Researcher: Which surface does this 92-residue minibinder cover on its target, an archaeal polymerase beta nucleotidyltransferase domain-containing protein?

Target: MNDSNYLNEIKKDLKKLDEFWVVVYGSVLSNYYIPHKSDIDIAIITQKREKTSNILIWENTWGAFSESLDIKIFELLPLSIKIEVIGNYQVIFGNPLEISEYFYHYRAIWKDMVHRIESNRFKNIEEKITLLEQREK

Starting binder: PLSEEERVEIVREMLEEAFEEAVEEMRETLAEEYDLDKLMAIPDRFQLRVIRTVDRFRLSKEVADQLFVEFQNRLYDEDRDLQFEYFAGGGQ

The predicted pose of the binder on its target:
Amino acid sequence: MNDSNYLNEIKKDLKKLDEFWVVVYGSVLSNYYIPHKSDIDIAIITQKREKTSNILIWENTWGAFSESLDIKIFELLPLSIKIEVIGNYQVIFGNPLEISEYFYHYRAIWKDMVHRIESNRFKNIEEKITLLEQREK
Amino acid sequence: PLSEEERVEIVREMLEEAFEEAVEEMRETLAEEYDLDKLMAIPDRFQLRVIRTVDRFRLSKEVADQLFVEFQNRLYDEDRDLQFEYFAGGGQ
């Protein structure tokens, strides 16, 4: 099935969400996708910081769409899952450049956290002490 | 004299209190203007507190390392989640 036909059907089914940024991610974008057998992973990008607002938006999707559409709110996802989404997605609604810029902030946060975690995560007490002794010399 | 198992129970309680204090300090620091230097210092001080505590109670190397890694990883998970919520506006 070619991308334009399938995406047009997804876009039609998701029309109610056209006020939001909406992307597809996960297996639908991979060689492992089985049309009509696999769920389609959808992320709504609300750009809202308030958790309560995002939960209400998510709750409003319950029962509104086909069971084959697995709808999530991007801002409610754990960071590691957000990184998976931004690593491979396709835009359904929204300006691709604006979405990419929004996702850049998450990539920057993730890189900073990973760097801090790895540089300050030690295998044992001896490794920490060895680092401290090196910095004092 | 206390067994190592009994000393571990005491140490765990002390480390839980220190952990809660560190997490609260992170929250308080994030409630102000973002300050990466202050935020980075919190896990460093906590790790040193863990080291001193396990040494004070003369825990075996293996048990001390286990506790150090456990509490270090728990605090970094909280640090990651708190900072992510600050910048990204929403985690679960």
């Amino acid at each position: 099935m070619n991308d334009s036909n399938y995406l047009n059907e997804i876009k039609k089914d998701l029309k109610k969400l056209d006020e939001f940024w909406v992307v597809v991610y996960g297996s639908v974008l991979s060689n492992y996708y089985i049309p009509h057998k696999s769920d389609i992973d959808i992320a709504i990008i609300t750009q809202k910081r308030e958790k309560t607002s995002n939960i209400l938006i998510w709750e409003n999707t319950w029962g509104a769409f086909s069971e084959s559409l697995d709808i999530k709110i991007f801002e409610l996802l754990p960071l590691s899952i957000k990184i998976e989404v931004i690593g491979n997605y396709q835009v359904i609604f929204g300006n691709p450049l604006e979405i990419s810029e929004y996702f850049y902030h998450y990539r920057a946060i993730w890189k900073d956290m990973v760097h801090r975690i790895e540089s300050n995560r030690f295998k044992n007490i001896e490794e920490k002490i060895t680092l401290l002794e090196q910095r004092e010399k | 004299p206390l067994s190592e198992e009994e000393r571990v129970e005491i140490v765990r309680e002390m480390l839980e209190e220190a952990f809660e204090e560190a997490v609260e300090e992170m929250r308080e620091t994030l409630a102000e203007e973002y300050d990466l230097d202050k935020l980075m210092a919190i896990p460093d001080r906590f790790q040193l507190r863990v080291i001193r505590t396990v040494d004070r109670f003369r825990l075996s190397k293996e048990v001390a390392d286990q506790l150090f890694v456990e509490f270090q990883n728990r605090l970094y998970d909280e640090d990651r989640d708190l900072q992510f919520e600050y910048f990204a506006g929403g985690g679960q």

Modeller: It covers the target's helical face bearing I109, M113 and R116, the loop from R121 to N124, and the following helix at I125 and K128, and also reaches target L79. The binder's second and third helices make the contacts. Every structure and outcome here is predicted, and none is measured.

Researcher: Up, down or flat: binding after L36F, F68Y and F84Y?

Modeller: Down, by prediction, so the start remains the incumbent, the best design so far. There, binder L36 lies against target R116, F68 against target F122, N124, I125 and K128, and F84 against target L79 and M113. The larger replacements may crowd these sites, but the variant has no reliable placement to show it.

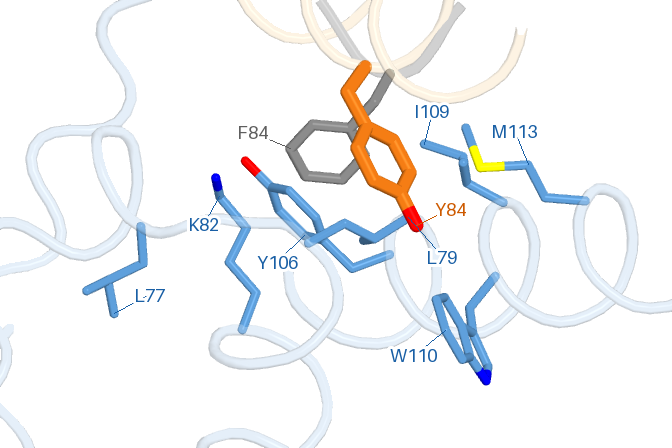
F84Y overlaid on the earlier pose, with the old side chain gray, the new one orange and target residues, including L79, W110 and M113, blue. Only one of the repeated predictions is pictured each time, with dashes for its possible hydrogen bonds; the discussion ignores those that don't recur across predictions.

Researcher: Is binding worse or better with P43V and D55R?

Modeller: Better, in the prediction, and both mutations carry forward. Neither second-helix position had a steady contact, and now V43 only grazes target N120, and R55 target I125 and I129. Elsewhere, binder V69 meets target K123 and binder Y76 hydrogen-bonds to target N120. The benefit may be an indirect adjustment of the helices.

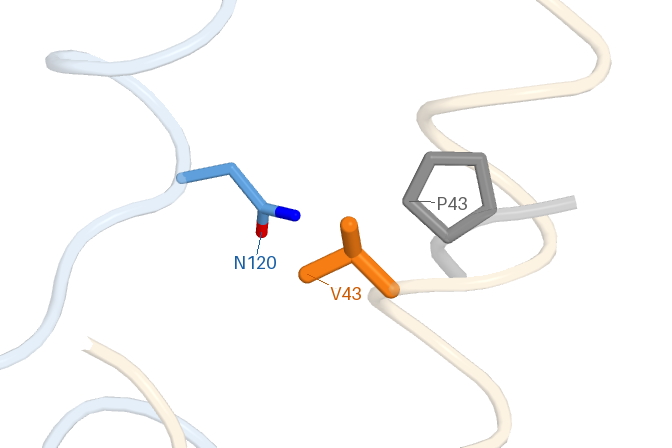
P43V beside target N120.

Researcher: Does the F84D variant bind more tightly or more loosely than the incumbent?

Modeller: Far more tightly, as modelled, and it takes over. On the third helix, F84 simply rested on target L79. Aspartate sits against target P78 and hydrogen-bonds to the backbone of L79 and S80 and to the S80 side chain. Backbone amides at the start of a helix suit a carboxylate, which probably explains the gain. Binder F87 now covers target L79.

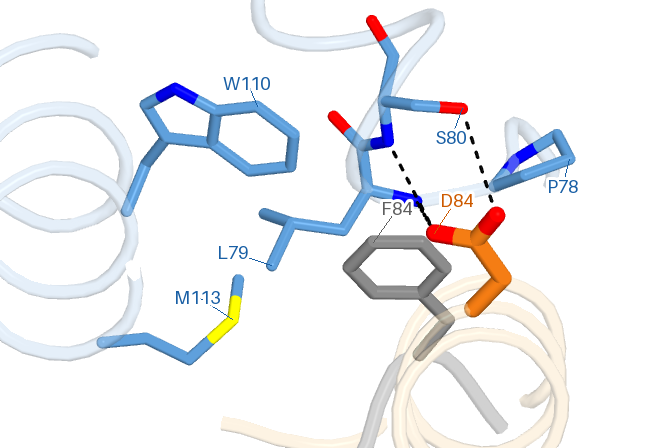
F84D among target P78, L79, S80, W110 and M113.

Researcher: Can I order Q72N, N73D and Q83V without losing binding?

Modeller: No, binding is expected to drop, so the incumbent stays. Binder Q72 lay along target R121 and hydrogen-bonded to the F122 backbone, whereas the shorter asparagine bonds to the target's N120 backbone. Binder position 73 trades a hydrogen bond with target R121 for a salt bridge, and V83 keeps the contact with target M113. Glutamine's reach may matter, though its effect is not isolated.

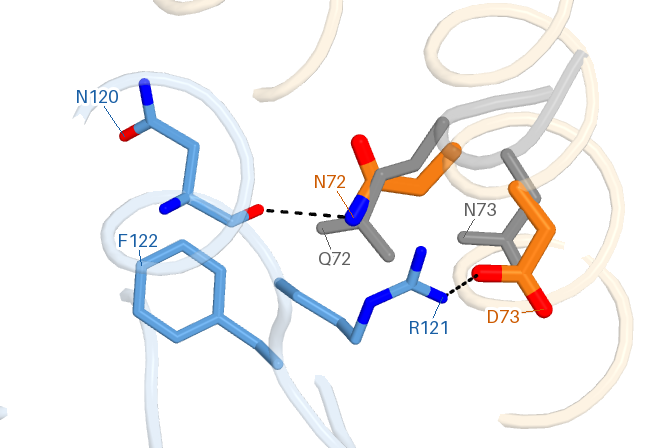
Q72N and N73D with target N120, R121 and F122.

Researcher: After D37Q and G89E, is binding up, down or flat?

Modeller: Predicted flat, and neither is kept. Binder position 37 gives up its salt bridge to target R116, while E89 forms one with target K51, which glycine only brushed. The changes may cancel, or both bridges may be worth little.

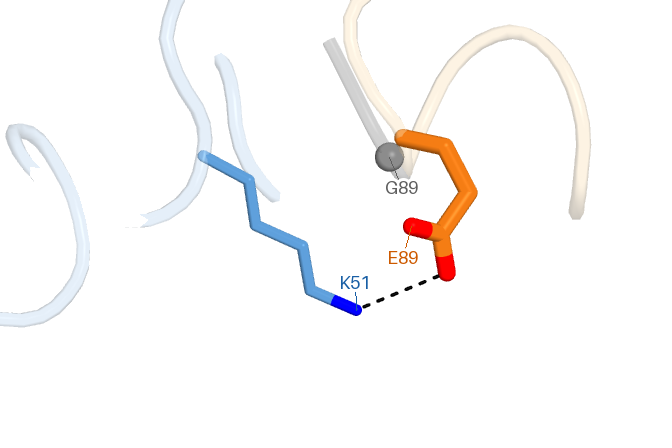
G89E beside target K51.

Researcher: Worse or better with D37A, R80A and D84E?

Modeller: Far worse, as computed, so all are dropped. Binder A37 loses the bridge to target R116, and binder position 80 shifts from target W110 to M113. E84 still bonds to the target's L79 backbone but no longer to S80. Glutamate may be too long for that site, although the alanines could share the blame.

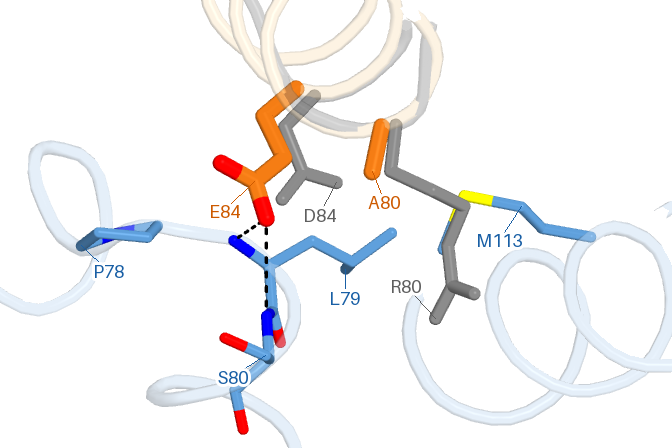
D84E and R80A near target P78, L79, S80 and M113, with the old binder overlaid on the new pose.

Researcher: Does D65I make binding tighter or looser?

Modeller: Much looser, by prediction, and aspartate stays. On the third helix, D65 touches target N124 and hydrogen-bonds to the I125 backbone, again where a target helix begins. Isoleucine's side chain cannot accept that bond, a likely reason why this variant finds no dependable pose.

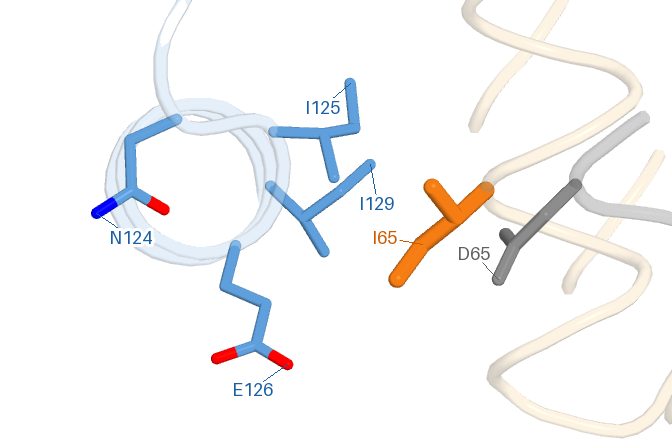
D65I with target N124, I125, E126 and I129.

Researcher: Can I order L36I, I51H and R55V without risking binding?

Modeller: No, predicted binding falls steeply, and the incumbent stands. Binder L36 contacts target D112, M113 and R116, binder I51 lies against target I125, K128 and I129, and R55 is peripheral. Polar histidine may suit that largely greasy patch poorly, but the variant's placement is too uncertain to assign a cause.

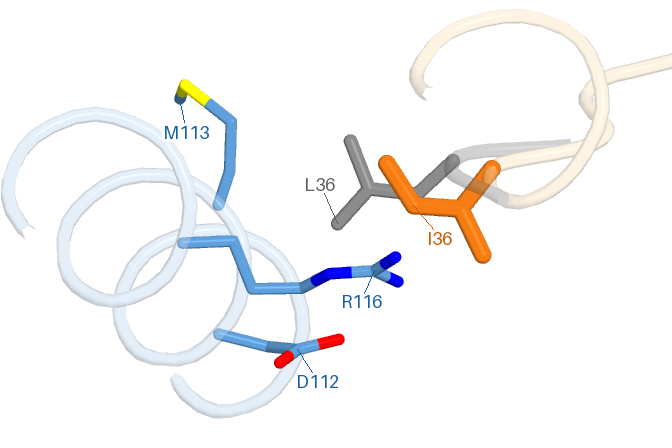
L36I overlaid on the earlier pose, near target D112, M113 and R116.

Researcher: Up, down or flat with L36S, D79L and Q83V?

Modeller: Up, as modelled, making this the incumbent. Where leucine only leaned on target D112, S36 hydrogen-bonds to it and still touches target R116. Binder position 79 skims target I117 as before, and position 83 stays on target M113. The new bond is a plausible contributor, but the mutations share the credit.

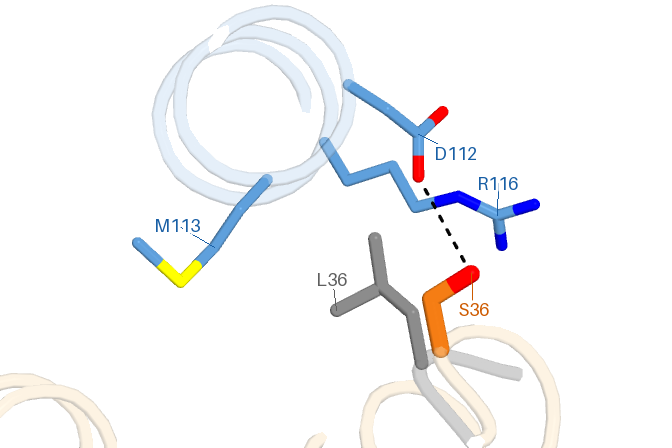
L36S with target D112, M113 and R116.

Researcher: Is binding worse or better with F68I and Q72G?

Modeller: Much worse in the prediction, so neither stays. Binder F68 spanned target F122, N124, I125 and K128, while isoleucine reaches only F122. Glycine loses Q72's bond to the target's F122 backbone and its contact with R121. Together, the smaller residues seem to leave this loop poorly held.

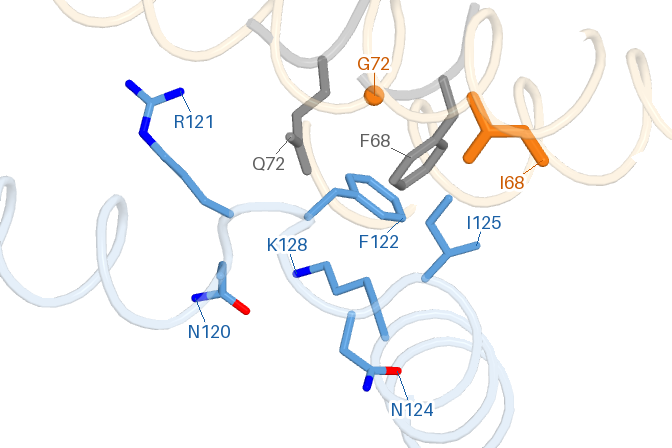
F68I and Q72G with target R121, F122, N124, I125 and K128.

Researcher: Does the variant with D37S and D44Y bind more tightly or more loosely?

Modeller: Neither; it is predicted to bind about as well, and the incumbent remains. The binder's salt bridges from D37 to target R116 and from D44 to target K128 go, while Y44 settles against target N120. Either these bridges add little or the tyrosine compensates.

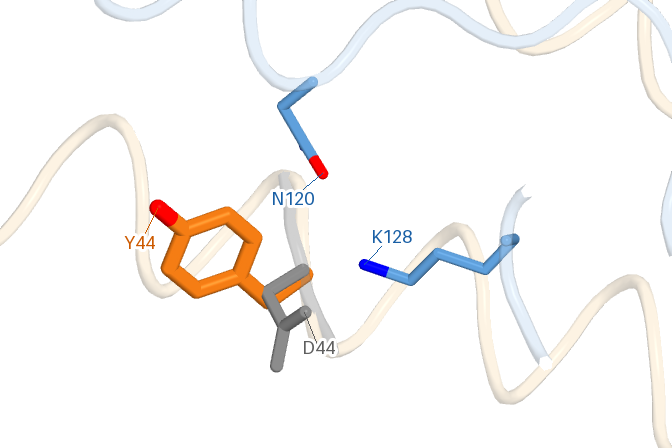
D44Y with target N120 and K128.

Researcher: Can I order D37E without losing binding?

Modeller: Yes, binding is expected to hold steady, though D37 is retained. The longer glutamate only grazes target R116, so this lone mutation suggests that the salt bridge is dispensable.

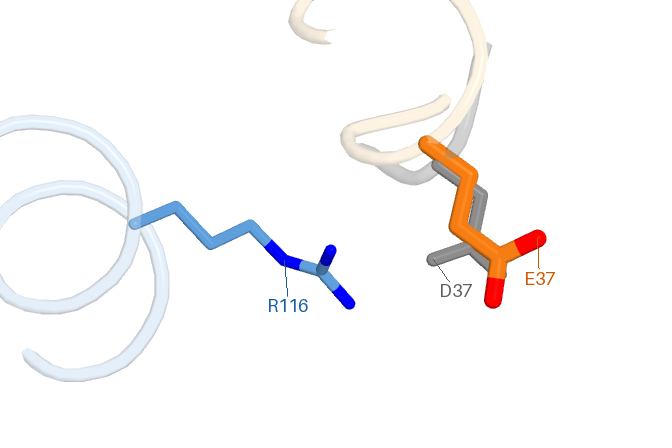
D37E beside target R116.

Researcher: Up, down or flat after M40I, F68K and R80M?

Modeller: Sharply down, as computed, and none is kept. Binder K68 retains target F122 and gains a salt bridge to E126, but leaves N124, I125 and K128. Binder I40 loses target N120, while M80 replaces a like-charge approach to target R121 with packing against W110, M113 and I117. Those gains may be too little to replace the aromatic ring.

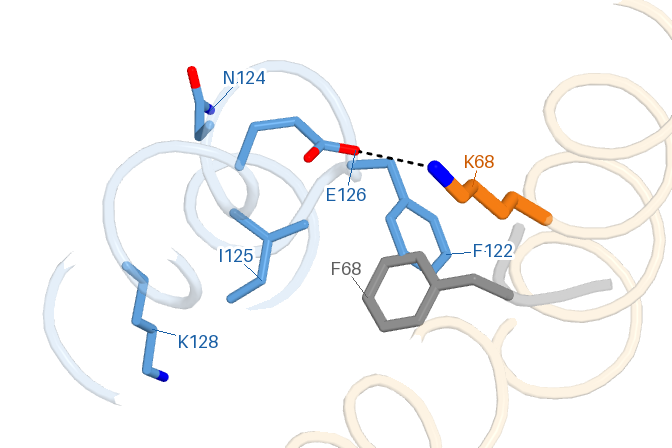
F68K among target F122, N124, I125, E126 and K128.

Researcher: Worse or better with A31E and T53V?

Modeller: Neither; predicted binding is about the same, and the incumbent stays. These positions, on the binder's first and second helices, make no lasting target contact before or after.

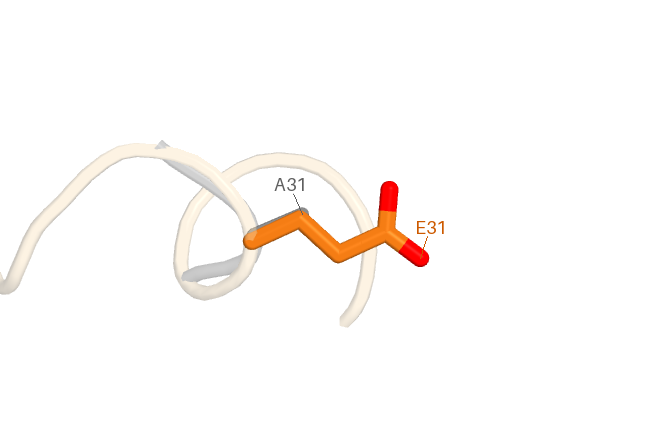
A31E, with no target residue near enough to draw.

Researcher: Do D65E and F68Y tighten or loosen binding?

Modeller: They loosen it, by prediction, and are set aside. Binder E65 touches target I125 but loses the backbone hydrogen bond. Y68 keeps target F122 and I125 but loses N124 and K128. The fit here appears sensitive even to conservative changes, though either mutation could be responsible.

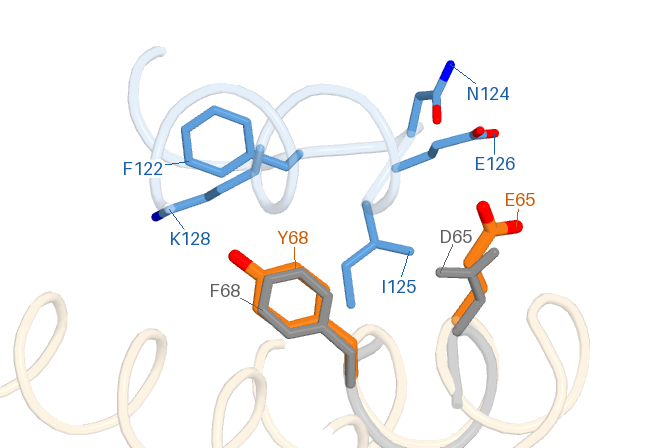
F68Y and D65E with target F122, N124, I125, E126 and K128.

Researcher: Could I order S36E and Y76L and keep the binding?

Modeller: No, it is expected to fall, so the incumbent holds. E36 forms a salt bridge with target R116, but puts a negative charge beside target D112, where serine made a hydrogen bond. Binder L76 keeps target I117 and R121 but loses tyrosine's bond to the N120 backbone. Repulsion and lost bonding could both contribute.

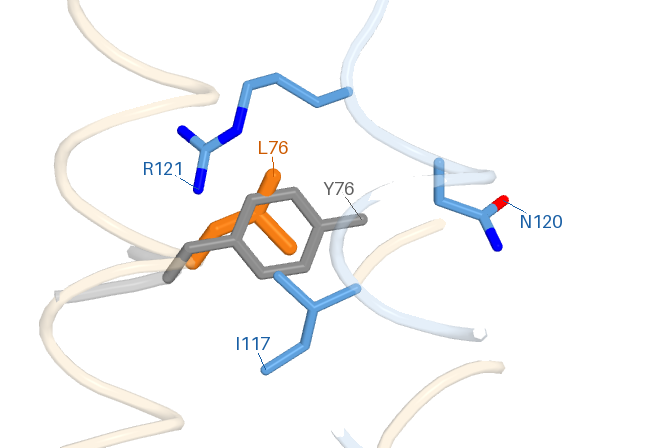
Y76L with target I117, N120 and R121.

Researcher: Up, down or flat with K61R?

Modeller: Flat, as modelled, and lysine stays. On the third helix, K61 scarcely reaches target E126, and arginine makes no steady contact, so little seems to be at stake.

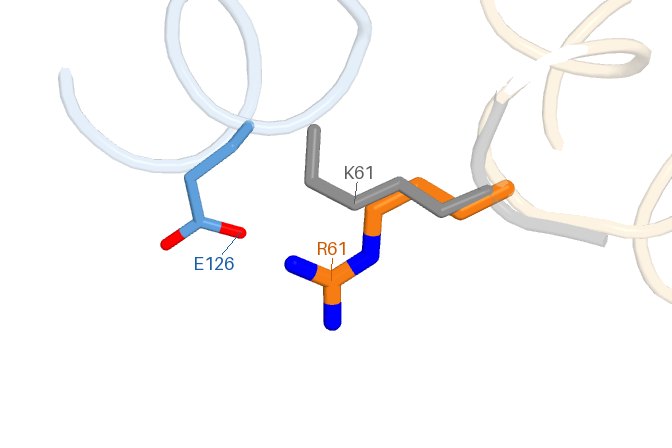
K61R near target E126.

Researcher: Which design ranks best overall?

Modeller: The one carrying L36S, P43V, D55R, D79L, Q83V and F84D. It is predicted to bind far better than the start, with a confidently modelled interface.

Final binder: PLSEEERVEIVREMLEEAFEEAVEEMRETLAEEYDSDKLMAIVDRFQLRVIRTVRRFRLSKEVADQLFVEFQNRLYDELRDLVDEYFAGGGQ

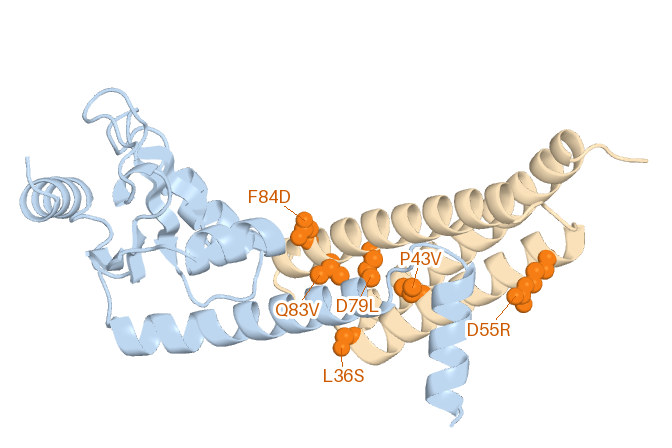
The whole final complex, with the target pale blue, the binder pale orange and side chains that differ from the start as orange spheres.

Researcher: What does this target want from a binder?

Modeller: The predictions favor short carboxylates where target helices begin: binder D84 at target L79 and S80, and binder D65 at target I125. Single mutations support both. Between those anchors, they favor phenylalanine at binder position 68 across the target's loop, Q72 and Y76 bonding to its backbone, hydrophobic I51 against target I125, and small, polar S36 beside target D112. These preferences are less certain because they come from combined mutations, as does the benefit of V43 and R55.

The predictions disfavor hydrophobic residues at either aspartate anchor, and variants that lengthen an anchor, replace F68, shorten Q72 or put an acid beside target D112 all rank lower. Binder positions 31, 37, 53 and 61 look tolerant, and no variant improves when a mutated side chain forms a new salt bridge. Backbone hydrogen bonds and close fit appear to matter more.